Editing an antibody against an AsnC family regulator

The target, an AsnC family transcriptional regulator protein from Nitrososphaerota, or possibly one domain of it: MGTAFVLVNCDMGFEIQTISKLKEACDEVQGTYGIFDFVCKLSYDSMESFEKTLRKIRQIEKITHTNTIHTIPEQSN

The starting antibody Fv, numbered sequentially along each chain: VH: EVQLVESGGGLVQPGGSLRLSCAASEFTFSKYAMSWVRQAPGKGLEWVSVINNGGNTYYADSVKGRFTISRDNSKNTLYLQMNSLRAEDTGVYYCARGHLGDLDYWGQGTLVTVSS VL: DIQMTQSPSSLSASVGDRVTITCQASQDIDKELNWYQQKPGKAPKLLIFDSEFLETGVPSRFSASGSGTDFTFTISSLQPEDIATYYCHQDDNGIQTFGQGTRLEIK

Computed backbone of the complex, before any changes:
């Protein structure tokens, strides 16, 4: 089990369409200012499940870049 | 590994009712869409119903108004209430886990027989 | 609803043969098509998702491709354990359909 955050960029002007699709795949999706357009929280039961979900996210047409941040287990909120 | 175990099948007369259950374990049940898929003896697979992780439900036309899918996330259990059963509802009923448009894990099925 | 038509309905081949099964959707489903294997007396098993990607643990002799309405599933070198019925499947915003199945036997 684990949690990862996936940082996402999409083509300029496609943010609304992209966030809609990200919400289907991710636990939480938040728009951000700065070098990434979205931060997505992804909880997973196994690394294999995470990788499959990430593959499906990368199939979203207007996504240009993703960067994954894995978390340290047992972190407090 | 993911486990799905169906129960509640049996012999019932036409017009009768049955409630199927699917006990899920070894994954976070609330994060996945769950489907029922049936197979008549010697026939192909037929999708019956789905409930997504947000609670929205969809049904095949052949069962609308007679079957109700539900889930209890606190018990990791999927249900199918089948009313007004007909002979053509006879078959093995599988519980399947949805992963963004595919059905990646399946139970072994429970047999429903609708016969006079 | 989207209709899925598989060809052929049944097929007999020898060990080592290349086997091809096709699936046609009644409307454009992009690449949102999956392939399942069902061995006699067993539950179906996902082999390929989203037209082309192998599920974890599936042997590399299985492959598939397609987009739009026409999809192809291939076993590059048939093995005895591949005796099964194969199904294509699509999910259109919750409404799902399977092809009628292709029964594969060894000569």
């Amino acid at each position: 089990m684990g949690t990862a955050f996936v940082l996402v960029n999409c083509d300029m002007g496609f943010e609304i369409q992209t966030i809609s699709k990200l919400k289907e795949a991710c636990d939480e999706v938040q728009g951000t200012y700065g070098i990434f357009d979205f931060v997505c929280k992804l909880s997973y039961d196994s690394m294999e499940s995470f990788e499959k979900t990430l593959r499906k996210i990368r199939q979203i047409e207007k996504i240009t870049h993703t960067n994954t941040i894995h978390t340290i287990p047992e972190q407090s909120n | 590994e993911v486990q799905l175990v169906e129960s509640g099948g049996g012999l019932v007369q036409p017009g009768g009712s049955l409630r199927l259950s699917c006990a899920a374990s070894e994954f976070t049940f609330s994060k996945y869409a769950m489907s029922w898929v049936r197979q008549a003896p010697g026939k192909g697979l037929e999708w019956v119903s789905v409930i997504n992780n947000g609670g929205n439900t969809y049904y095949a036309d052949s069962v609308k108004g007679r079957f109700t899918i539900s889930r209890d996330n606190s018990k990791n259990t999927l249900y199918l209430q089948m009313n007004s059963l007909r002979a053509e509802d006879t078959g093995v009923y599988y519980c399947a886990r949805g992963h963004l448009g595919d059905l990646d894990y399946w139970g072994q099925g429970t047999l429903v027989t609708v016969s006079s | 609803d989207i209709q899925m038509t598989q060809s052929p309905s049944s097929l007999s081949a020898s060990v080592g043969d290349r086997v091809t099964i096709t699936c046609q959707a009644s409307q454009d489903i992009d690449k949102e098509l999956n392939w399942y294997q069902q061995k006699p007396g067993k539950a179906p098993k996902l082999l390929i998702f989203d037209s082309e990607f192998l599920e974890t643990g599936v042997p590399s002799r299985f492959s598939a491709s397609g987009s739009g309405t026409d999809f192809t599933f291939t076993i590059s070198s048939l093995q005895p354990e591949d005796i099964a019925t194969y199904y294509c499947h699509q999910d259109d915003n919750g409404i799902q359909t399977f092809g009628q199945g292709t029964r594969l036997e060894i000569k």

All structures and effects here come from comparing computed models of the complex, and none is measured.

1. With Y to I at position 32 of the heavy chain, in CDR-H1, does the variant hold onto the target as well as the starting design, our first reference? Prediction: No, it holds on far less well. Heavy Y32 hydrogen-bonds to target S49, which isoleucine's short, nonpolar side chain cannot do. Losing that bond may contribute, but the variant cannot be placed reliably on the target, so its contacts cannot explain the size of the drop. The edit is discarded.

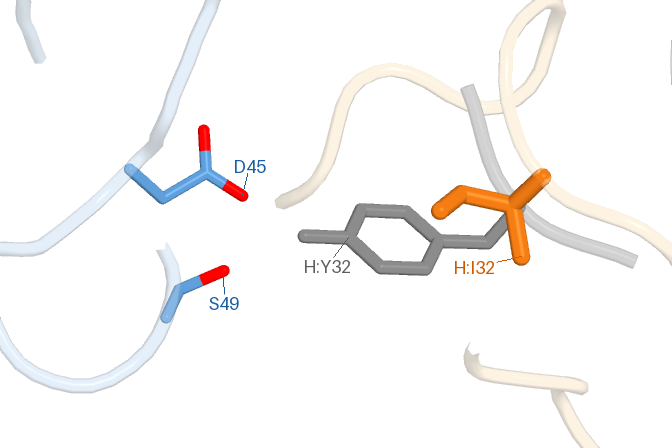
Heavy Y to I at position 32 with target D45 and S49; in the close-ups, the old side chain is gray, the new one orange and the target's residues blue. Only one of the repeated predictions is pictured each time, with dashes for its possible hydrogen bonds; the text counts only contacts that most of the models share.

2. Is the interaction likely to be reinforced by F to D at position 53 and T to N at position 56, both in the light chain's CDR-L2? Prediction: No, likely undermined. Light F53 lies against R55 and Q59 on a target helix. Aspartate keeps touching R55 and forms a salt bridge with it, but loses Q59. Light N56 hydrogen-bonds to target E48, which threonine only grazes. Exposed polar bonds compete with water and may not repay the loss of a broad ring, though neither edit is tested alone. The reference stays.

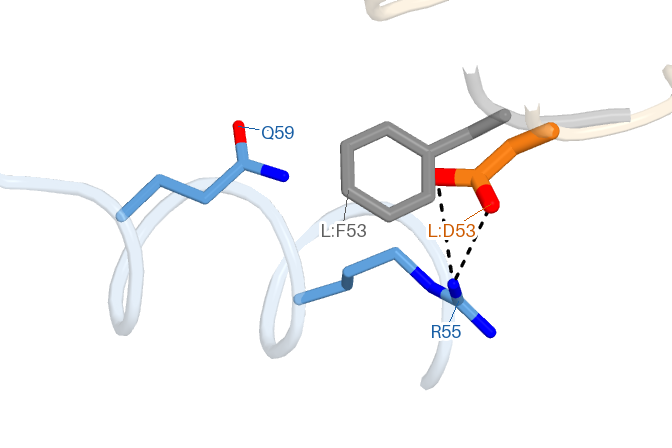
Light F to D at position 53, with target R55 and Q59.

3. What's the verdict on D to E at position 102 of the heavy chain, in CDR-H3? Prediction: Unfavourable, with weaker binding. Heavy D102 forms salt bridges with both K52 and K56 of the target, whereas glutamate, one carbon longer, keeps only K56. Heavy Y32 gains a hydrogen bond to target D45 and heavy H99 gains bonds to target S49, but heavy H99 and light F49 both lose contact with target K56. Aspartate's length seems to set the charge where both lysines can share it, and it is retained.

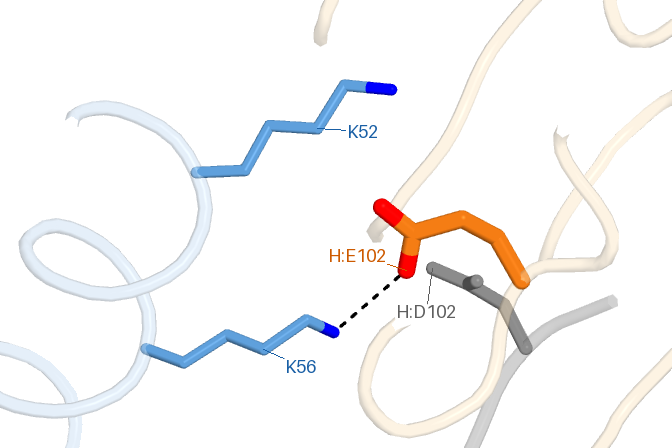
Heavy D to E at position 102, with target K52 and K56.

4. Does a variant with F to M at position 49, in the light chain's framework, gain or lose affinity compared with the reference? Prediction: It loses affinity. Light F49 rests against target K52, R55 and K56, whose long carbon stems offer a nonpolar surface. Methionine touches only K52. Target K56 also loses its salt bridge with heavy D102 and its hydrogen bond to the heavy H99 backbone. The looser grip on K56 plausibly outweighs the new contacts from heavy Y32 to target D45 and from heavy H99 to target S49 and K52. The edit is dropped.

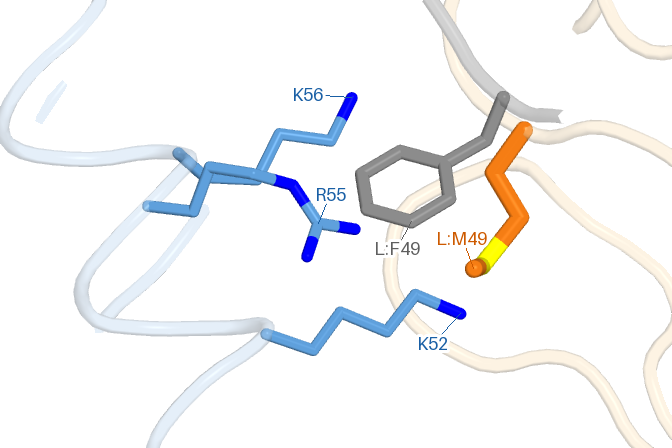
Light F to M at position 49, with target K52, R55 and K56.

5. Does the antibody hold on as well as before with two heavy-chain edits, Y to F at position 32 and H to Y at position 99, in CDR-H3? Prediction: No, it holds on less well. Without the hydroxyl, heavy F32 loses the bond to target S49 and finds no lasting partner. Heavy H99 touches target K52 and hydrogen-bonds to target T53 and, through its backbone, K56. Tyrosine keeps those bonds, trades the K52 contact for packing against target A25, T53 and K56, and bonds to the A25 backbone. The missing hydroxyl at heavy position 32 is a reasonable suspect, but either edit could be responsible. Neither is kept.

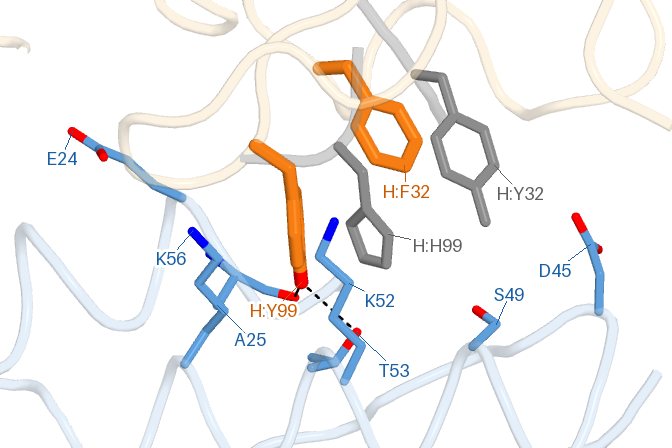
Heavy Y to F at position 32 and H to Y at position 99, with target E24, A25, D45, S49, K52, T53 and K56.

6. Are D to N at position 102 of the heavy chain and F to Y at position 53 of the light chain likely to reinforce the interaction? Prediction: No, likely undermined severely. Asparagine resembles aspartate in shape but lacks the charge needed for salt bridges with target K52 and K56. Tyrosine adds a hydroxyl to the ring beside target R55 and Q59. The lost charge seems the likelier cause, but with paired edits and no dependable model of the complex, that remains an inference. The reference is unchanged.

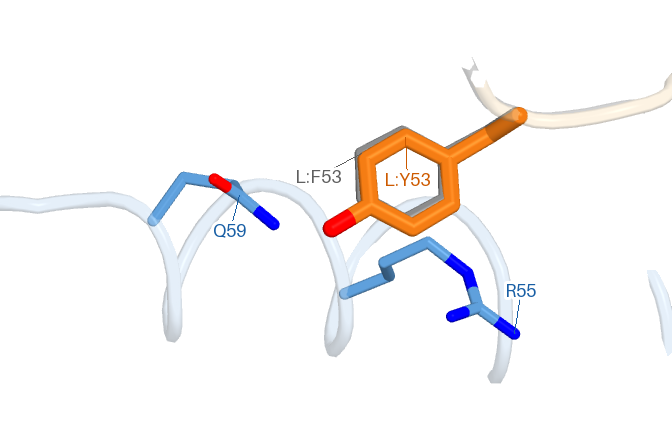
Light F to Y at position 53, laid onto the earlier design's pose, with target R55 and Q59.

7. What's the verdict on H to Y at position 99 of the heavy chain together with F to N at position 53 of the light chain? Prediction: Unfavourable; binding weakens. Heavy Y99 again gives up target K52 while hydrogen-bonding to target T53, K56 and the A25 backbone. Light N53 loses the ring's contact with target R55 and only brushes Q59, although light T56 now leans against target E48. Both variants with heavy Y99 also remove a contact elsewhere, so the effect of that tyrosine alone is unresolved. Both edits are set aside.

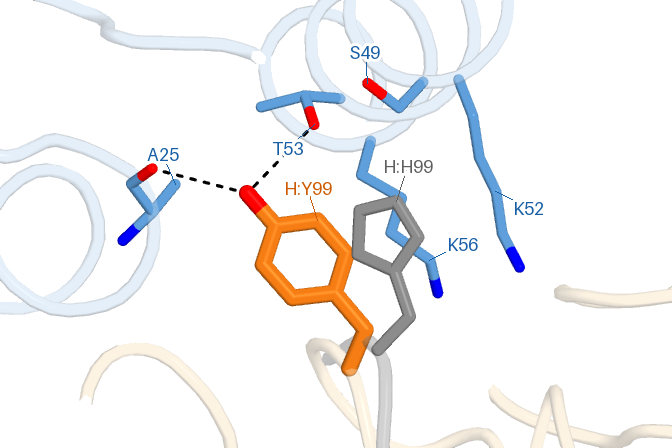
Heavy H to Y at position 99, with target A25, S49, K52, T53 and K56.

8. Is affinity gained or lost with F to S at position 53 and E to S at position 55, both in the light chain's CDR-L2? Prediction: It is lost. Light S53 makes only glancing contact with target R55 and Q59, where phenylalanine sits snugly. Light S55, short and neutral, gives up glutamate's salt bridge with target K52 and has no persistent contact. Packing and charge pairing vanish together, so both may contribute. The starting design remains the reference.

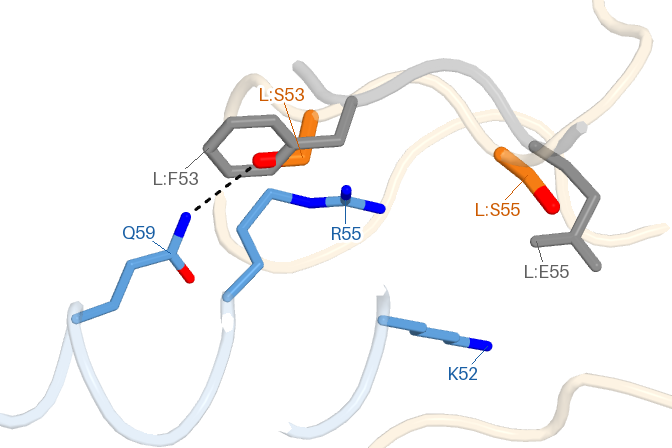
Light F to S at position 53 and E to S at position 55, with target K52, R55 and Q59.

9. Does the variant with L to P at position 100 of the heavy chain, in CDR-H3, still hold onto the target as well? Prediction: No, its hold is much weaker. Heavy L100 nestles among target E24, A25, T53 and K56, spanning two helices, and its backbone hydrogen-bonds to K56. Proline has less reach and restricts the backbone, so it could both vacate this space and reshape the loop. No trustworthy arrangement of the complex emerges to confirm either idea. Leucine stays.

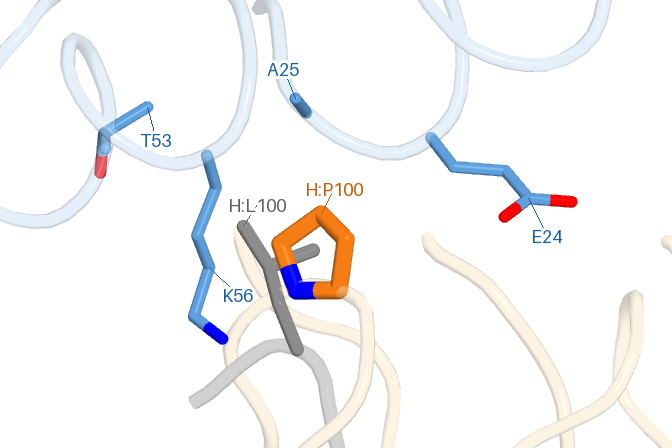
Heavy L to P at position 100, with target E24, A25, T53 and K56.

10. Is the interaction likely to be reinforced by F to D at position 27 of the heavy chain, in CDR-H1, with F to L at position 49 of the light chain? Prediction: No, likely undermined by a wide margin. Heavy F27 only skims target D45, but phenylalanine here commonly supports the loop from within, and aspartate would also bring like charges close. Light L49 replaces the ring lying against target K52, R55 and K56. The variant's placement is too uncertain to reveal new contacts, and the two effects cannot be separated. Neither edit carries forward.

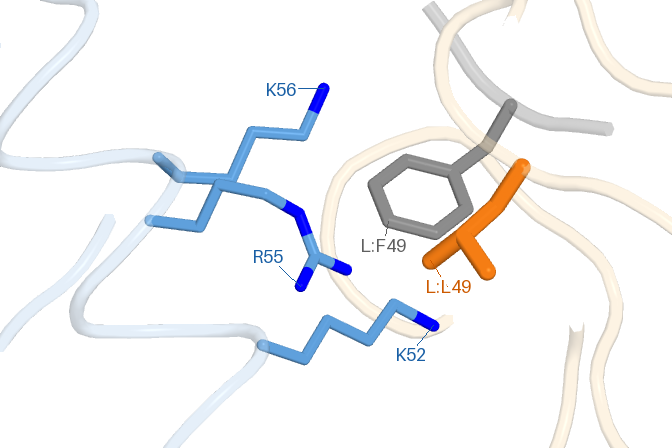
Light F to L at position 49, with target K52, R55 and K56.

11. What's the verdict on Y to L at position 32 of the heavy chain? Prediction: Unfavourable, with reduced binding. Leucine loses the hydrogen bond to target S49 and makes no sustained contact in its place. Isoleucine, phenylalanine and leucine all lack tyrosine's hydroxyl and all appear in poorer variants, suggesting that a polar tip on a long side chain helps here. The contacts do not explain why isoleucine costs more than leucine. Tyrosine is retained.

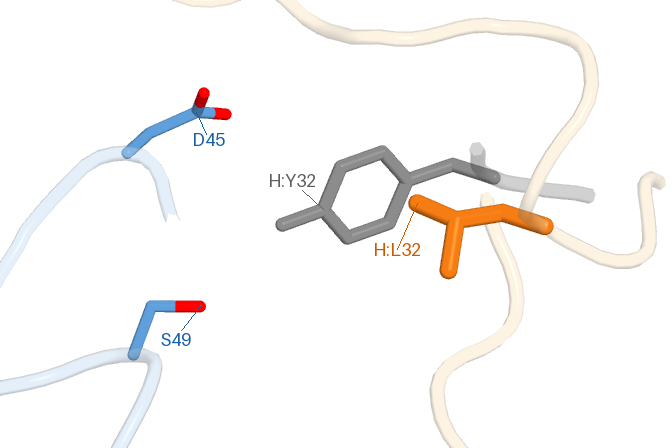
Heavy Y to L at position 32, with target D45 and S49.

12. Does a variant with N to R at position 53 of the heavy chain, in CDR-H2, and F to T at position 49 of the light chain gain or lose affinity? Prediction: It gains affinity. Heavy N53 has no regular partner on the target. The longer arginine lies along target E24, hydrogen-bonds to the A25 backbone and forms a salt bridge with D27 on a target strand. Light T49 exchanges the ring's packing for a hydrogen bond to target K56, while light T56 now touches and bonds to target E48. Arginine's reach into an acidic patch is an appealing explanation, but the gain belongs to the pair. This variant becomes the reference.

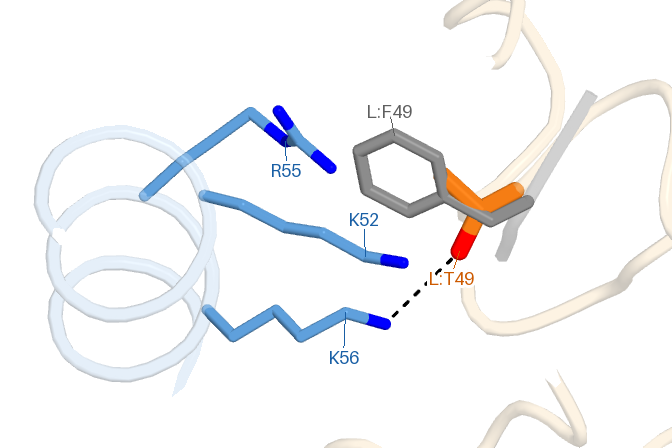
Light F to T at position 49, with target K52, R55 and K56.

13. With H to M at position 99 of the heavy chain, does the antibody hold on as well as the reference? Prediction: Yes, and even better. Methionine gives up histidine's contact with target K52 and its hydrogen bonds to T53 and K56, settling against target A25 and T53. Neighbouring heavy L100 loses target T53 and its backbone bond to K56, but reaches target K21, I57 and I60. Light T49 also loses its bond to target K56. The flexible, nonpolar methionine seems to let leucine sit deeper between the helices, with hydrophobic burial outweighing the lost bonds. The edit joins the reference.

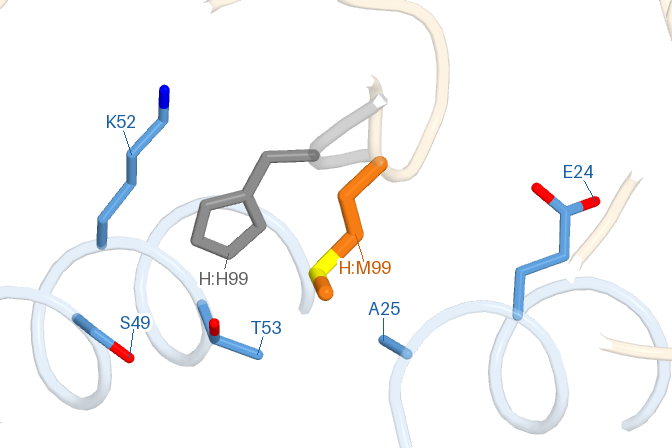
Heavy H to M at position 99, with target E24, A25, S49, K52 and T53.

14. Is the interaction likely to be reinforced by R to V at position 53 of the heavy chain? Prediction: No, likely undermined sharply. Valine still touches target E24, but can make neither the hydrogen bond to the A25 backbone nor the salt bridge with D27. Heavy T28 and K31 lose hydrogen bonds to target D45 and S43, respectively, and heavy L100 loses target K21. Restored bonds from heavy L100 and light T49 to target K56 do not compensate. This single edit suggests that arginine's length and charged tip anchor this side of the interface, and arginine stays.

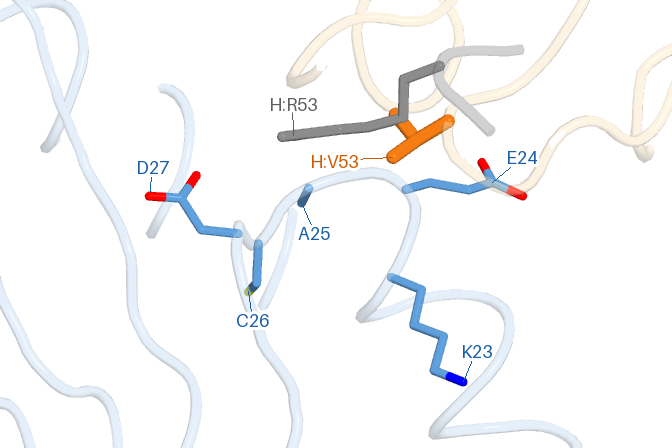
Heavy R to V at position 53, with target K23, E24, A25, C26 and D27.

15. What's the verdict on L to Q at position 54 of the light chain, in CDR-L2? Prediction: Neutral. Binding is essentially unchanged. Light L54 only grazes target R55, and glutamine has no consistent contact. Light T49 switches its hydrogen bond from target R55 to K56, and heavy K31 loses a bond to target S43. A side chain so peripheral probably has little to give or lose. The reference stands.

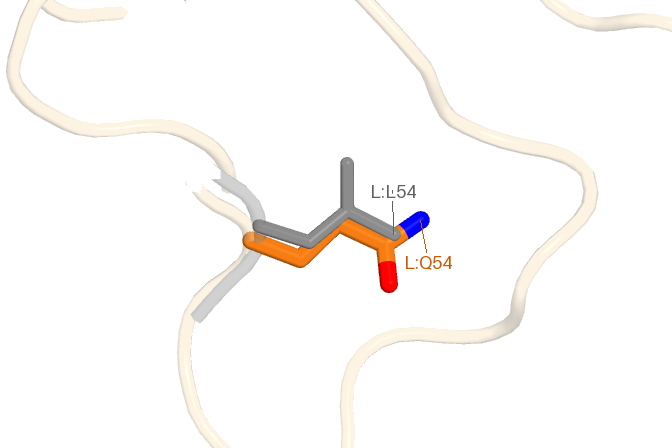
Light L to Q at position 54, with no target residue close enough to be drawn.

The best design overall is variant 13, carrying heavy N to R at position 53, heavy H to M at position 99 and light F to T at position 49. It is predicted to bind far better than the start, and its interface is modelled with moderate confidence.

Its sequence: VH: EVQLVESGGGLVQPGGSLRLSCAASEFTFSKYAMSWVRQAPGKGLEWVSVINRGGNTYYADSVKGRFTISRDNSKNTLYLQMNSLRAEDTGVYYCARGMLGDLDYWGQGTLVTVSS VL: DIQMTQSPSSLSASVGDRVTITCQASQDIDKELNWYQQKPGKAPKLLITDSEFLETGVPSRFSASGSGTDFTFTISSLQPEDIATYYCHQDDNGIQTFGQGTRLEIK

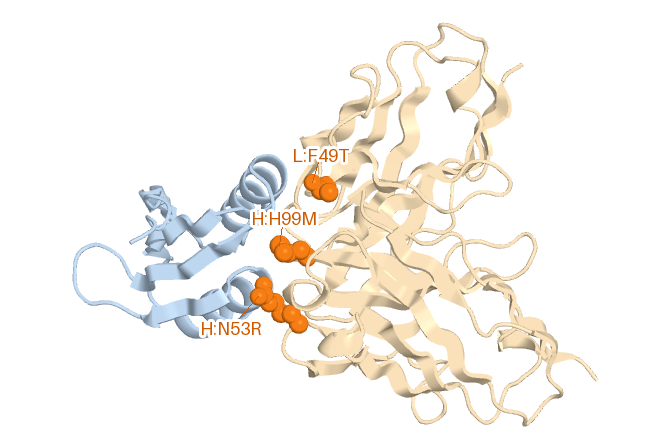
The whole final complex, with the target pale blue, the antibody pale orange and the side chains that differ from the start as orange spheres.

What does this target want from a binder? The predictions favour acidic side chains facing its basic helix: heavy D102 for target K52 and K56, heavy D104 for K52, light D50 for K56, and light E55 for K52 and R55. Beside these, they favour nonpolar packing, with heavy M99 against target A25 and T53, heavy L100 reaching target I57 and I60, and the light F53 ring against target R55 and Q59. The acidic patch at target E24 and D27 suits a long, positive side chain, heavy R53. Hydrogen bonds from heavy T28 and K31 and light T49 and T56 complete the rim, although light T49 is never tested alone.

The predictions argue against lengthening heavy D102, putting proline at heavy position 100, valine at heavy position 53 or methionine at light position 49, and replacing heavy Y32 with a nonpolar residue, even though that tyrosine is not among the final design's main contacts. With less certainty, since the edits come in pairs, they also discourage neutralising heavy D102 or light E55, charging heavy position 27, and shrinking light F53 to a small polar side chain.